Substitutions in a minibinder against Protein C10

The target is Protein C10 from Panpulmonata.

Target sequence: MAYGKPHLTLHECKGALRDILDTFNLPENVAKLDEARLAAGNDMLKSMQNIFPTATQMQIQVIERYGFLADGEGLVQFTKVVRSYEDQDPDVRLLNSQLRSILLPPVTVTHPNVNQNGGS

Starting binder: MSIREKAERALSELKSGKISYDEAIDILIPLLKEKGMKVEKLAKSLREKSTKETVAYFFLWLVFQS

Predicted starting complex, target first:
């Protein structure tokens, strides 16, 4: 018995990831994301107030069709499903990498010299 | 626990009310620092200019990044 979370097959997981990427690439949504990026500039707080909420709302619309809650909990559960397939499927790994690259700039790089050199 | 696992737990606890907004910020700041962010200015901004919703987005962002 599954306790409190939806499950996707591998095929459905790839389909959901592709649907999210396609949604981000709709011209209306590209414009919204670009506008949010301009409004946020290089400010992390403004990014979490403008860019990330805009992107996650687009994701929520897609994953809701696959049975996930239309909120942050649903997004967390979706992420767990995706990660369960990343170890065994290079396509899931690639699609998820593409998704992550769209959500935020490469601030997540943990190289010691990136944040020190970038400063701004 | 990994940064991802800590963020998932904190997000769940914040949503359910097990931790307060201020407790959530206390958990969040060290995680952001571990990800390599300069946190001093951000911590002040979070406490003065942020909301529970924004803090939740930071945890969600950490889940995606980790």
């Amino acid at each position: 018995m599954a306790y409190g979370k939806p499950h996707l097959t591998l095929h459905e997981c790839k389909g959901a990831l592709r649907d999210i990427l396609d949604t981000f690439n709709l011209p209306e949504n590209v414009a919204k994301l670009d506008e949010a990026r301009l409004a946020a500039g290089n400010d992390m707080l403004k990014s979490m107030q403008n860019i990330f909420p805009t992107a996650t709302q687009m994701q929520i619309q897609v994953i809701e069709r696959y049975g996930f809650l239309a909120d942050g909990e649903g997004l967390v559960q979706f992420t767990k499903v995706v990660r369960s397939y990343e170890d065994q499927d290079p396509d899931v790994r690639l699609l998820n990498s593409q998704l992550r690259s769209i959500l935020l700039p490469p601030v997540t790089v943990t190289h010691p010299n990136v944040n020190q050199n970038g400063g701004s | 626990m990994s940064i991802r696992e800590k963020a998932e737990r904190a997000l769940s606890e914040l949503k359910s009310g097990k931790i307060s907004y201020d407790e959530a910020i206390d958990i969040l700041i060290p995680l952001l620092k571990e990800k390599g962010m300069k946190v001093e200015k951000l911590a002040k901004s979070l406490r003065e200019k942020s909301t529970k919703e924004t803090v939740a987005y930071f945890f969600l962002w950490l889940v995606f990044q980790s």

All structures and effects on binding described here are computed predictions, not measurements.

Variant 1 makes A10N, S45Q and F64I in the binder. A10 has no steady contact, S45 grazes target L45, and I64's predecessor, the helix 4 phenylalanine, rests against target F52, L75 and L103. The set is predicted to be helpful and becomes the incumbent, the design that further substitutions build on. Q45 hydrogen-bonds to target D43, and I64 keeps the same hydrophobic partners. Glutamine's longer reach may contribute, though no substitution is tested alone.

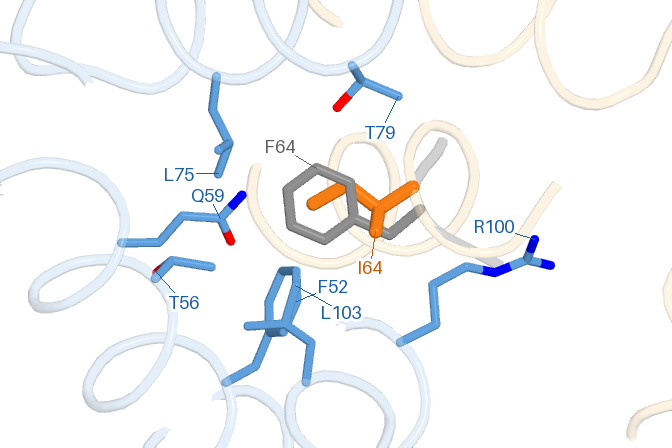
F64I near target F52, L75 and L103, with the old side chain gray, the new one orange and target residues blue. Throughout, dashed lines are the polar contacts of just the one model drawn; the text follows the consensus of the predictions, so the two can differ.

Variant 2 puts T54S, L60A and Q65N into helix 4, where T54 contacts target Q49, L60 meets target F52 and L75, and Q65 meets target R100 and L104. The predicted effect is strongly negative. N65 hydrogen-bonds to target N96, but S54 and A60 lose contact and the binder shifts, perhaps because the shorter side chains leave gaps.

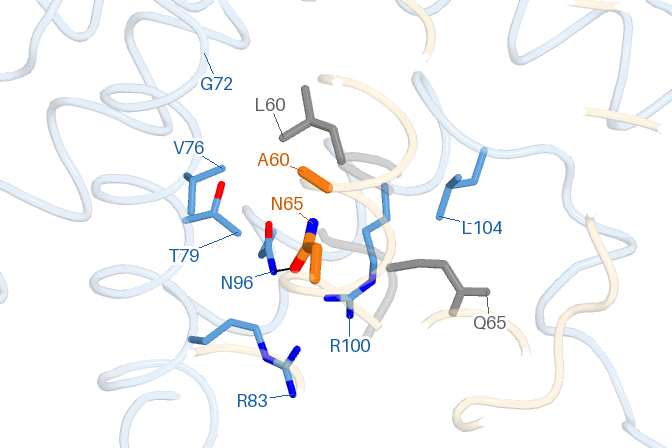
Q65N and L60A, with target V76, N96 and R100.

Variant 3 combines L42Y, T54H and Q65I, whose original residues lie against target L45, Q49 and L104, respectively. It is far inferior by the score. Y42 hydrogen-bonds to target D43, but H54 only skims target Q49, and position 65 loses its backbone bond to target R100. The new bond apparently cannot offset the losses.

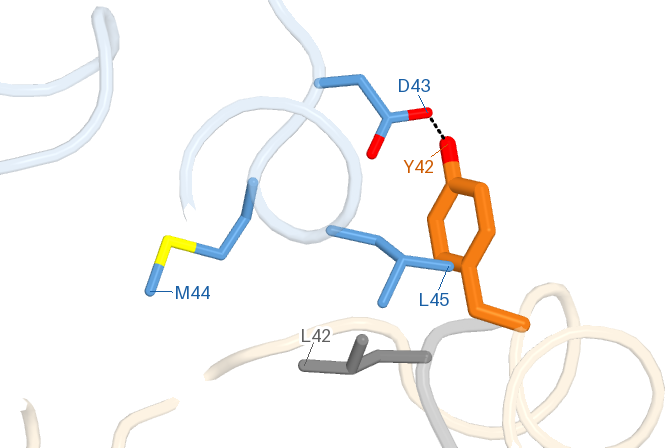
L42Y beside target D43, M44 and L45.

Variant 4 carries L11Y, D22E, K35A and K49N. L11 brushes target V76, K35 target V109, and K49 target L45 and Q49, while D22 has no steady partner. This combination is predicted to be advantageous and becomes the incumbent. Y11 lies against target G72 and E73, and N49 forms a backbone hydrogen bond with target Q49. The larger ring plausibly lets helix 1 cover more of the target.

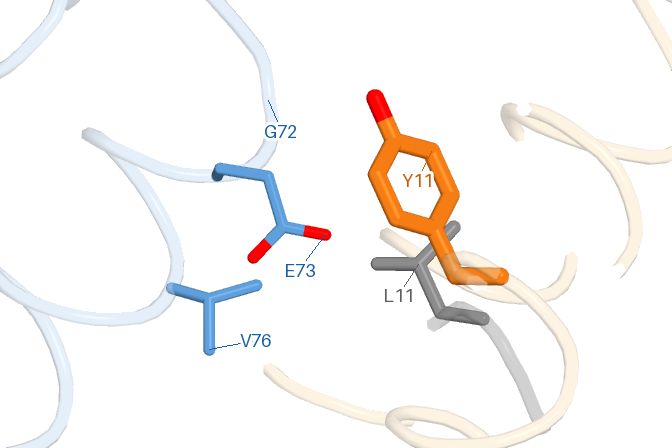
L11Y with target G72, E73 and V76.

Variant 5 tries Y11L, Q45S, Q65T and S66N. Beforehand, Y11 covers target G72 and E73, Q45 bonds to target D43, Q65 touches target L104, and S66 has a backbone bond to target R83. The result is inferior by the score. T65 keeps its partner, but both bonds disappear and L11 only grazes target V76. Reversing earlier gains at 11 and 45 probably contributes.

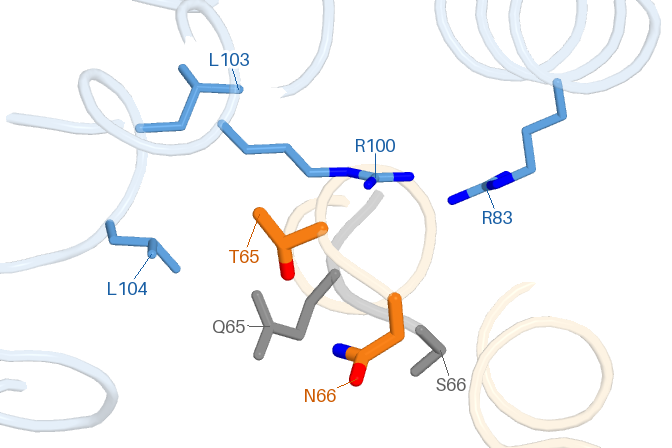
Q65T and S66N near target R83, R100 and L104.

Variant 6 alters helix 3 with K41R, L42V and L46D. K41 has no steady contact, L42 sits against target M44 and L45, and L46 skims the latter. These are predicted to be very damaging. V42 loses target M44, D46 finds no partner, and binder Q45 loses its bond to target D43. A carboxylate may be poorly suited beside this hydrophobic patch.

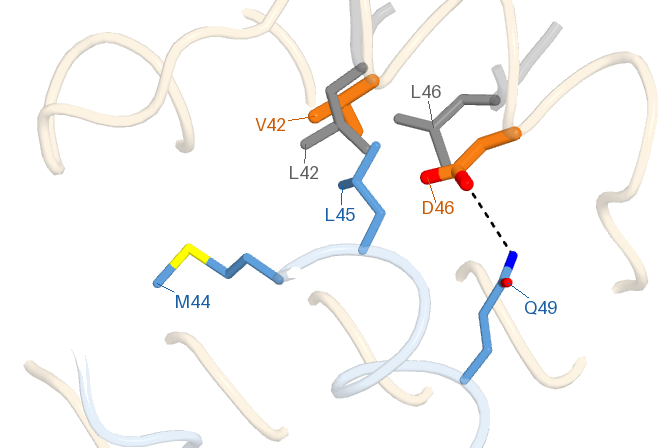
L42V and L46D with target M44, L45 and Q49.

Variant 7 brings S12N, W61K, V63D and I64W. S12 grazes target E73, W61 contacts target M44, M48, F52 and L104, V63 meets target V76, and I64 meets target F52, L75 and L103. A large negative effect is predicted. K61 loses target M44, D63 loses target V76, and W64 leaves target F52 and L75. Placing charges on a largely hydrophobic face is a likely cost.

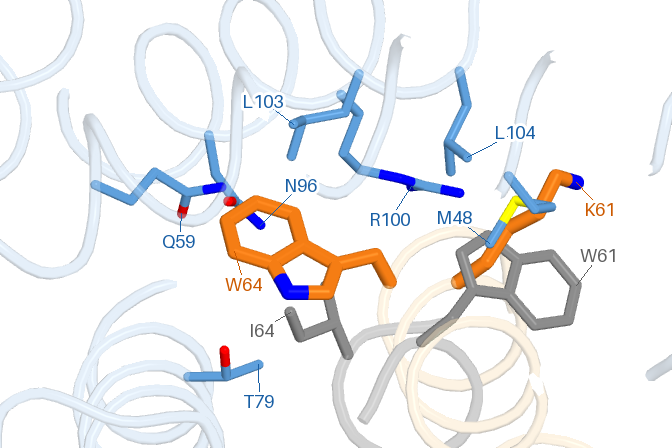
I64W and W61K among target M48, R100, L103 and L104.

Variant 8 consists of E8A, Y21H, Q65M and S66N. E8 forms a salt bridge with target K80, Y21 has no steady contact, Q65 touches target L104, and S66 has its backbone bond to target R83. It is superior by the score and becomes the incumbent. M65 lies along target R100 and L104, N66 keeps the backbone bond, and binder S12 now hydrogen-bonds to target E73. Methionine may suit the nonpolar stretch of arginine and the nearby leucine, and the lost salt bridge appears dispensable.

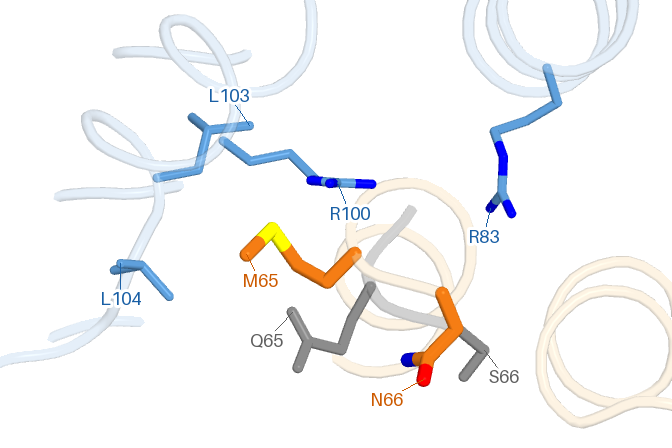
Q65M and S66N near target R83, R100 and L104.

Variant 9 introduces Y11H, L60Y, W61V and N66Q. Y11 contacts target G72 and E73, L60 and W61 share target F52, and N66 bonds to target R83. The set is predicted to be very harmful. Y60 hydrogen-bonds to target Q59, but V61 loses target M44 and tryptophan's bond to the backbone of target L103, and the binder shifts. Valine probably cannot fill the space left by the indole ring.

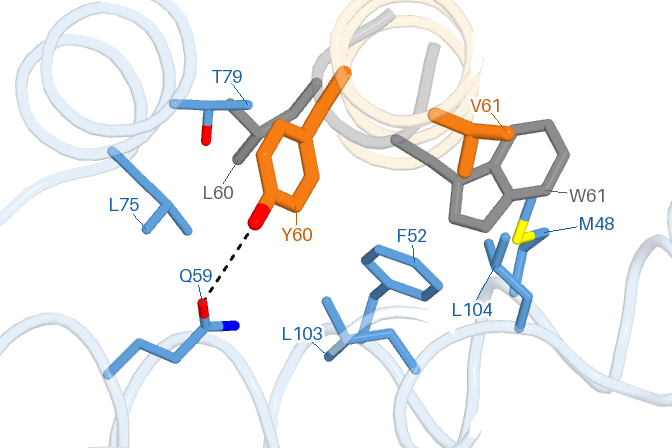
L60Y and W61V with target M48, F52, Q59 and L75.

Variant 10 has A8L, L42V, Q45N and I64R. A8 brushes target V76, L42 touches target M44, Q45 bonds to target D43, and I64 sits among target F52, L75 and L103. By the score it is much inferior. R64 hydrogen-bonds to target Q59 and T79 but leaves target F52, and N45 lacks the bond to target D43. Burying a charge may cost more than the new bonds return.

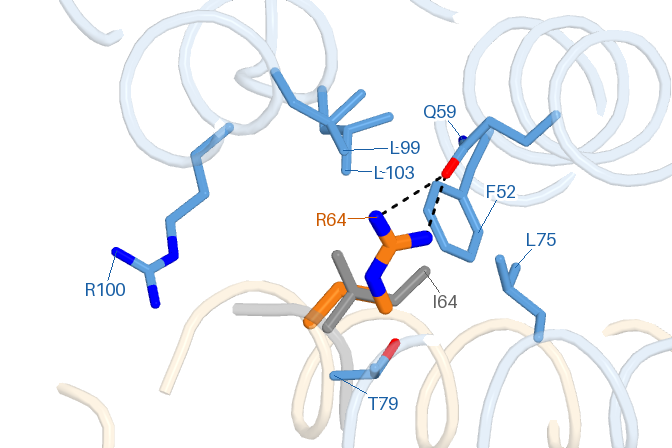
I64R among target F52, Q59, T79 and L103.

Variant 11 applies Q45M, T54S and N66D to residues that engage target D43, Q49 and R83, respectively. The predicted effect is negative. S54 and D66 keep their partners, whereas M45 touches only target L45, and binder I64 loses target L103. Methionine's inability to donate a hydrogen bond to aspartate is one plausible cause.

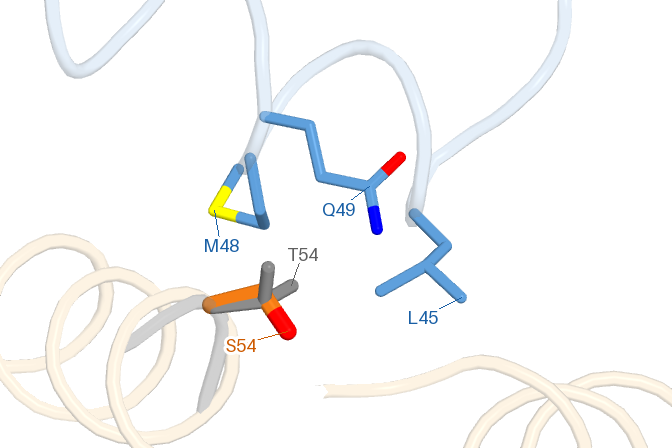
T54S beside target L45, M48 and Q49.

Variant 12 makes N49F, F58Y and V63A. N49 skims target L45 and Q49, F58 rests on target M44, L45 and M48, and V63 covers target V76 and T79. The trio is predicted to destabilize the complex greatly. Y58 bonds to the backbone of target M44 but loses target L45, while F49 and A63 make only glancing contact. Reduced hydrophobic packing is the likely problem.

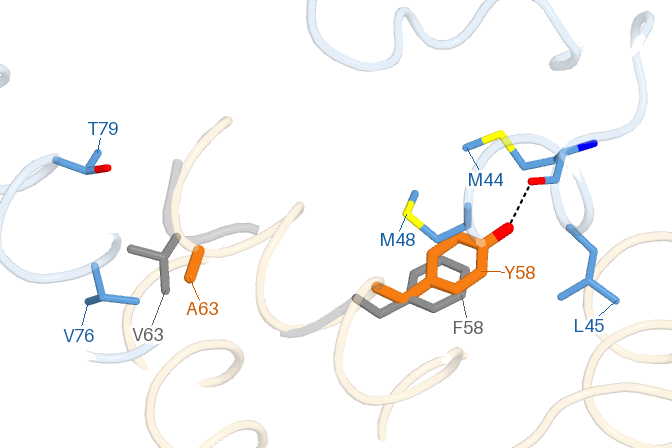
F58Y and V63A with target M44, L45, V76 and T79.

Variant 13 joins Q45F, I64Y, M65E and N66G. Q45 bonds to target D43, I64 contacts target F52, L75 and L103, M65 meets target R100 and L104, and N66 bonds to target R83. It is predicted to be highly damaging. Y64 hydrogen-bonds to target Q59 and E65 forms a salt bridge with target R100, but F45 and G66 lose their positions' bonds. Neither Y64 nor binder L60 retains target L75, suggesting that the ring disturbs the local fit.

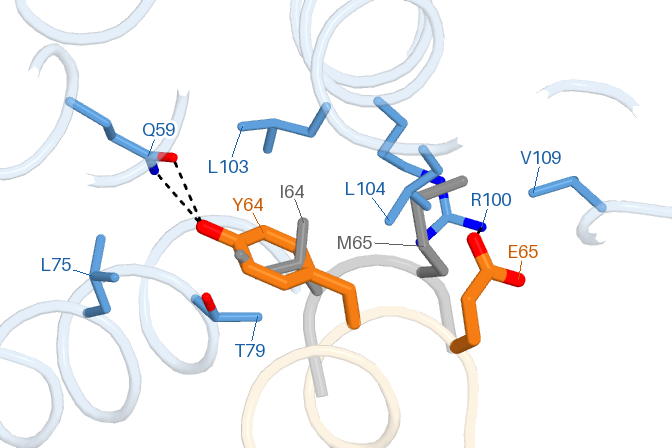
I64Y and M65E near target Q59, L75 and R100.

Variant 14 tests A35R, V39T and Q45R. Of the old residues, only Q45 has steady contacts, with target D43 and L45. The set is predicted to be tolerated, with essentially no change, and the incumbent stays. R45 forms a salt bridge with target D43 and still touches target L45, so another long hydrogen-bond donor seems able to replace glutamine.

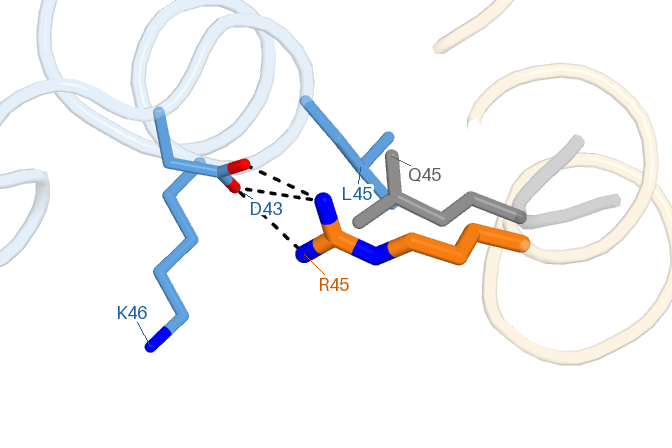
Q45R with target D43, L45 and K46.

Variant 15 uses S12E, Q45A and V63S. S12 and Q45 hydrogen-bond to target E73 and D43, respectively, and V63 contacts target V76 and T79. The predicted effect is sharply negative. Both bonds vanish, and S63 hardly reaches the target. E12 may also be repelled by target E73.

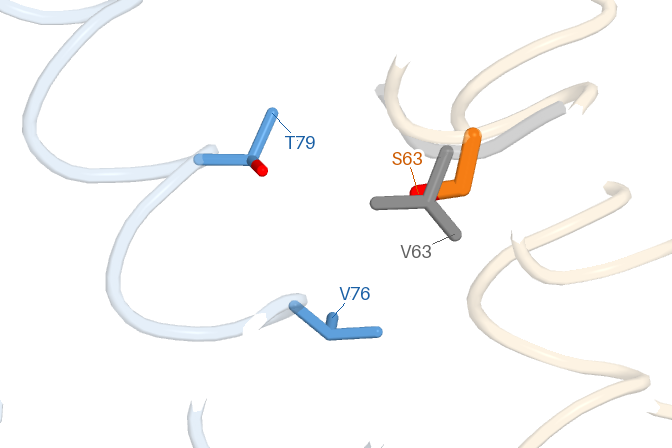
V63S beside target V76 and T79.

Variant 16 contains Y11V, K41A, L42K and I64L. Y11 covers target G72 and E73, K41 has no steady partner, L42 touches target M44, and I64 meets target F52, L75 and L103. It is far inferior by the score. V11 loses contact and binder W61 loses target M44, either of which could matter. K42 and L64 keep their partners, so contacts do not reveal their share.

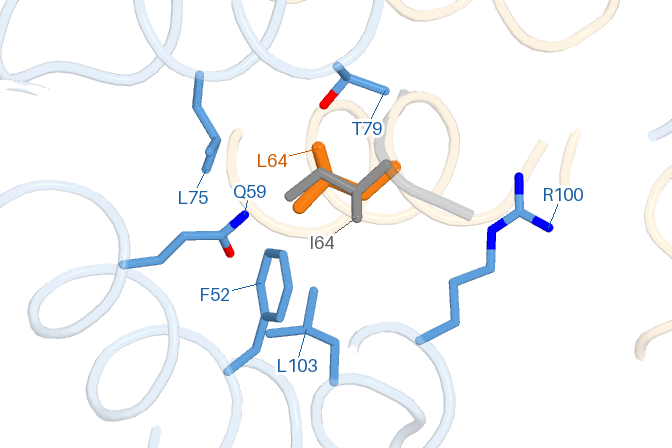
I64L among target F52, L75, T79 and L103.

The best design overall is variant 8, which also carries the substitutions of variants 1 and 4. It is far superior to the start by the score, and its interface is predicted with confidence.

Final binder: MSIREKAARNYSELKSGKISHEEAIDILIPLLKEAGMKVEKLAKQLRENSTKETVAYFFLWLVIMN

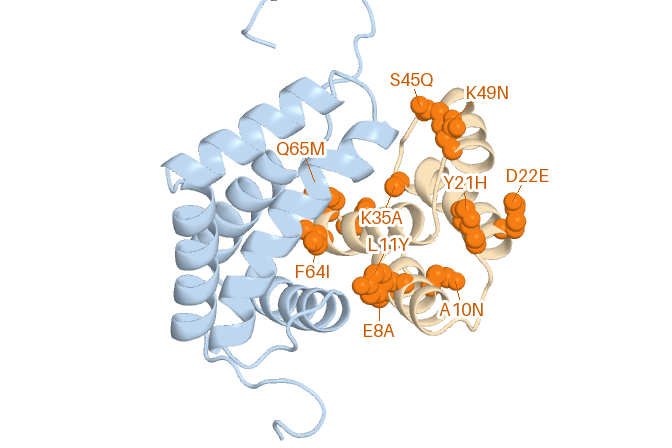
The final complex, with the target pale blue, the binder pale orange and side chains that differ from the start as orange spheres.

The predictions favor a hydrophobic face on binder helix 4. Aromatic Y57, F58 and W61 cover the target's M44, M48 and F52 region, aliphatic L60, V63 and I64 cover the area around target L75 and V76, and M65 lies along target R100 and L104. Around that core, they favor a long hydrogen-bond donor at binder position 45 (glutamine or arginine) facing target D43, with tyrosine at 11, serine at 12, leucine at 42 and threonine at 54.

Because substitutions always come in groups, each positional preference is an inference. Taken together, the predictions argue against charges at binder positions 61, 63 and 64, smaller side chains at 11, 60, 61 and 63, bulky rings at 64, and giving up hydrophobic packing for an extra hydrogen bond.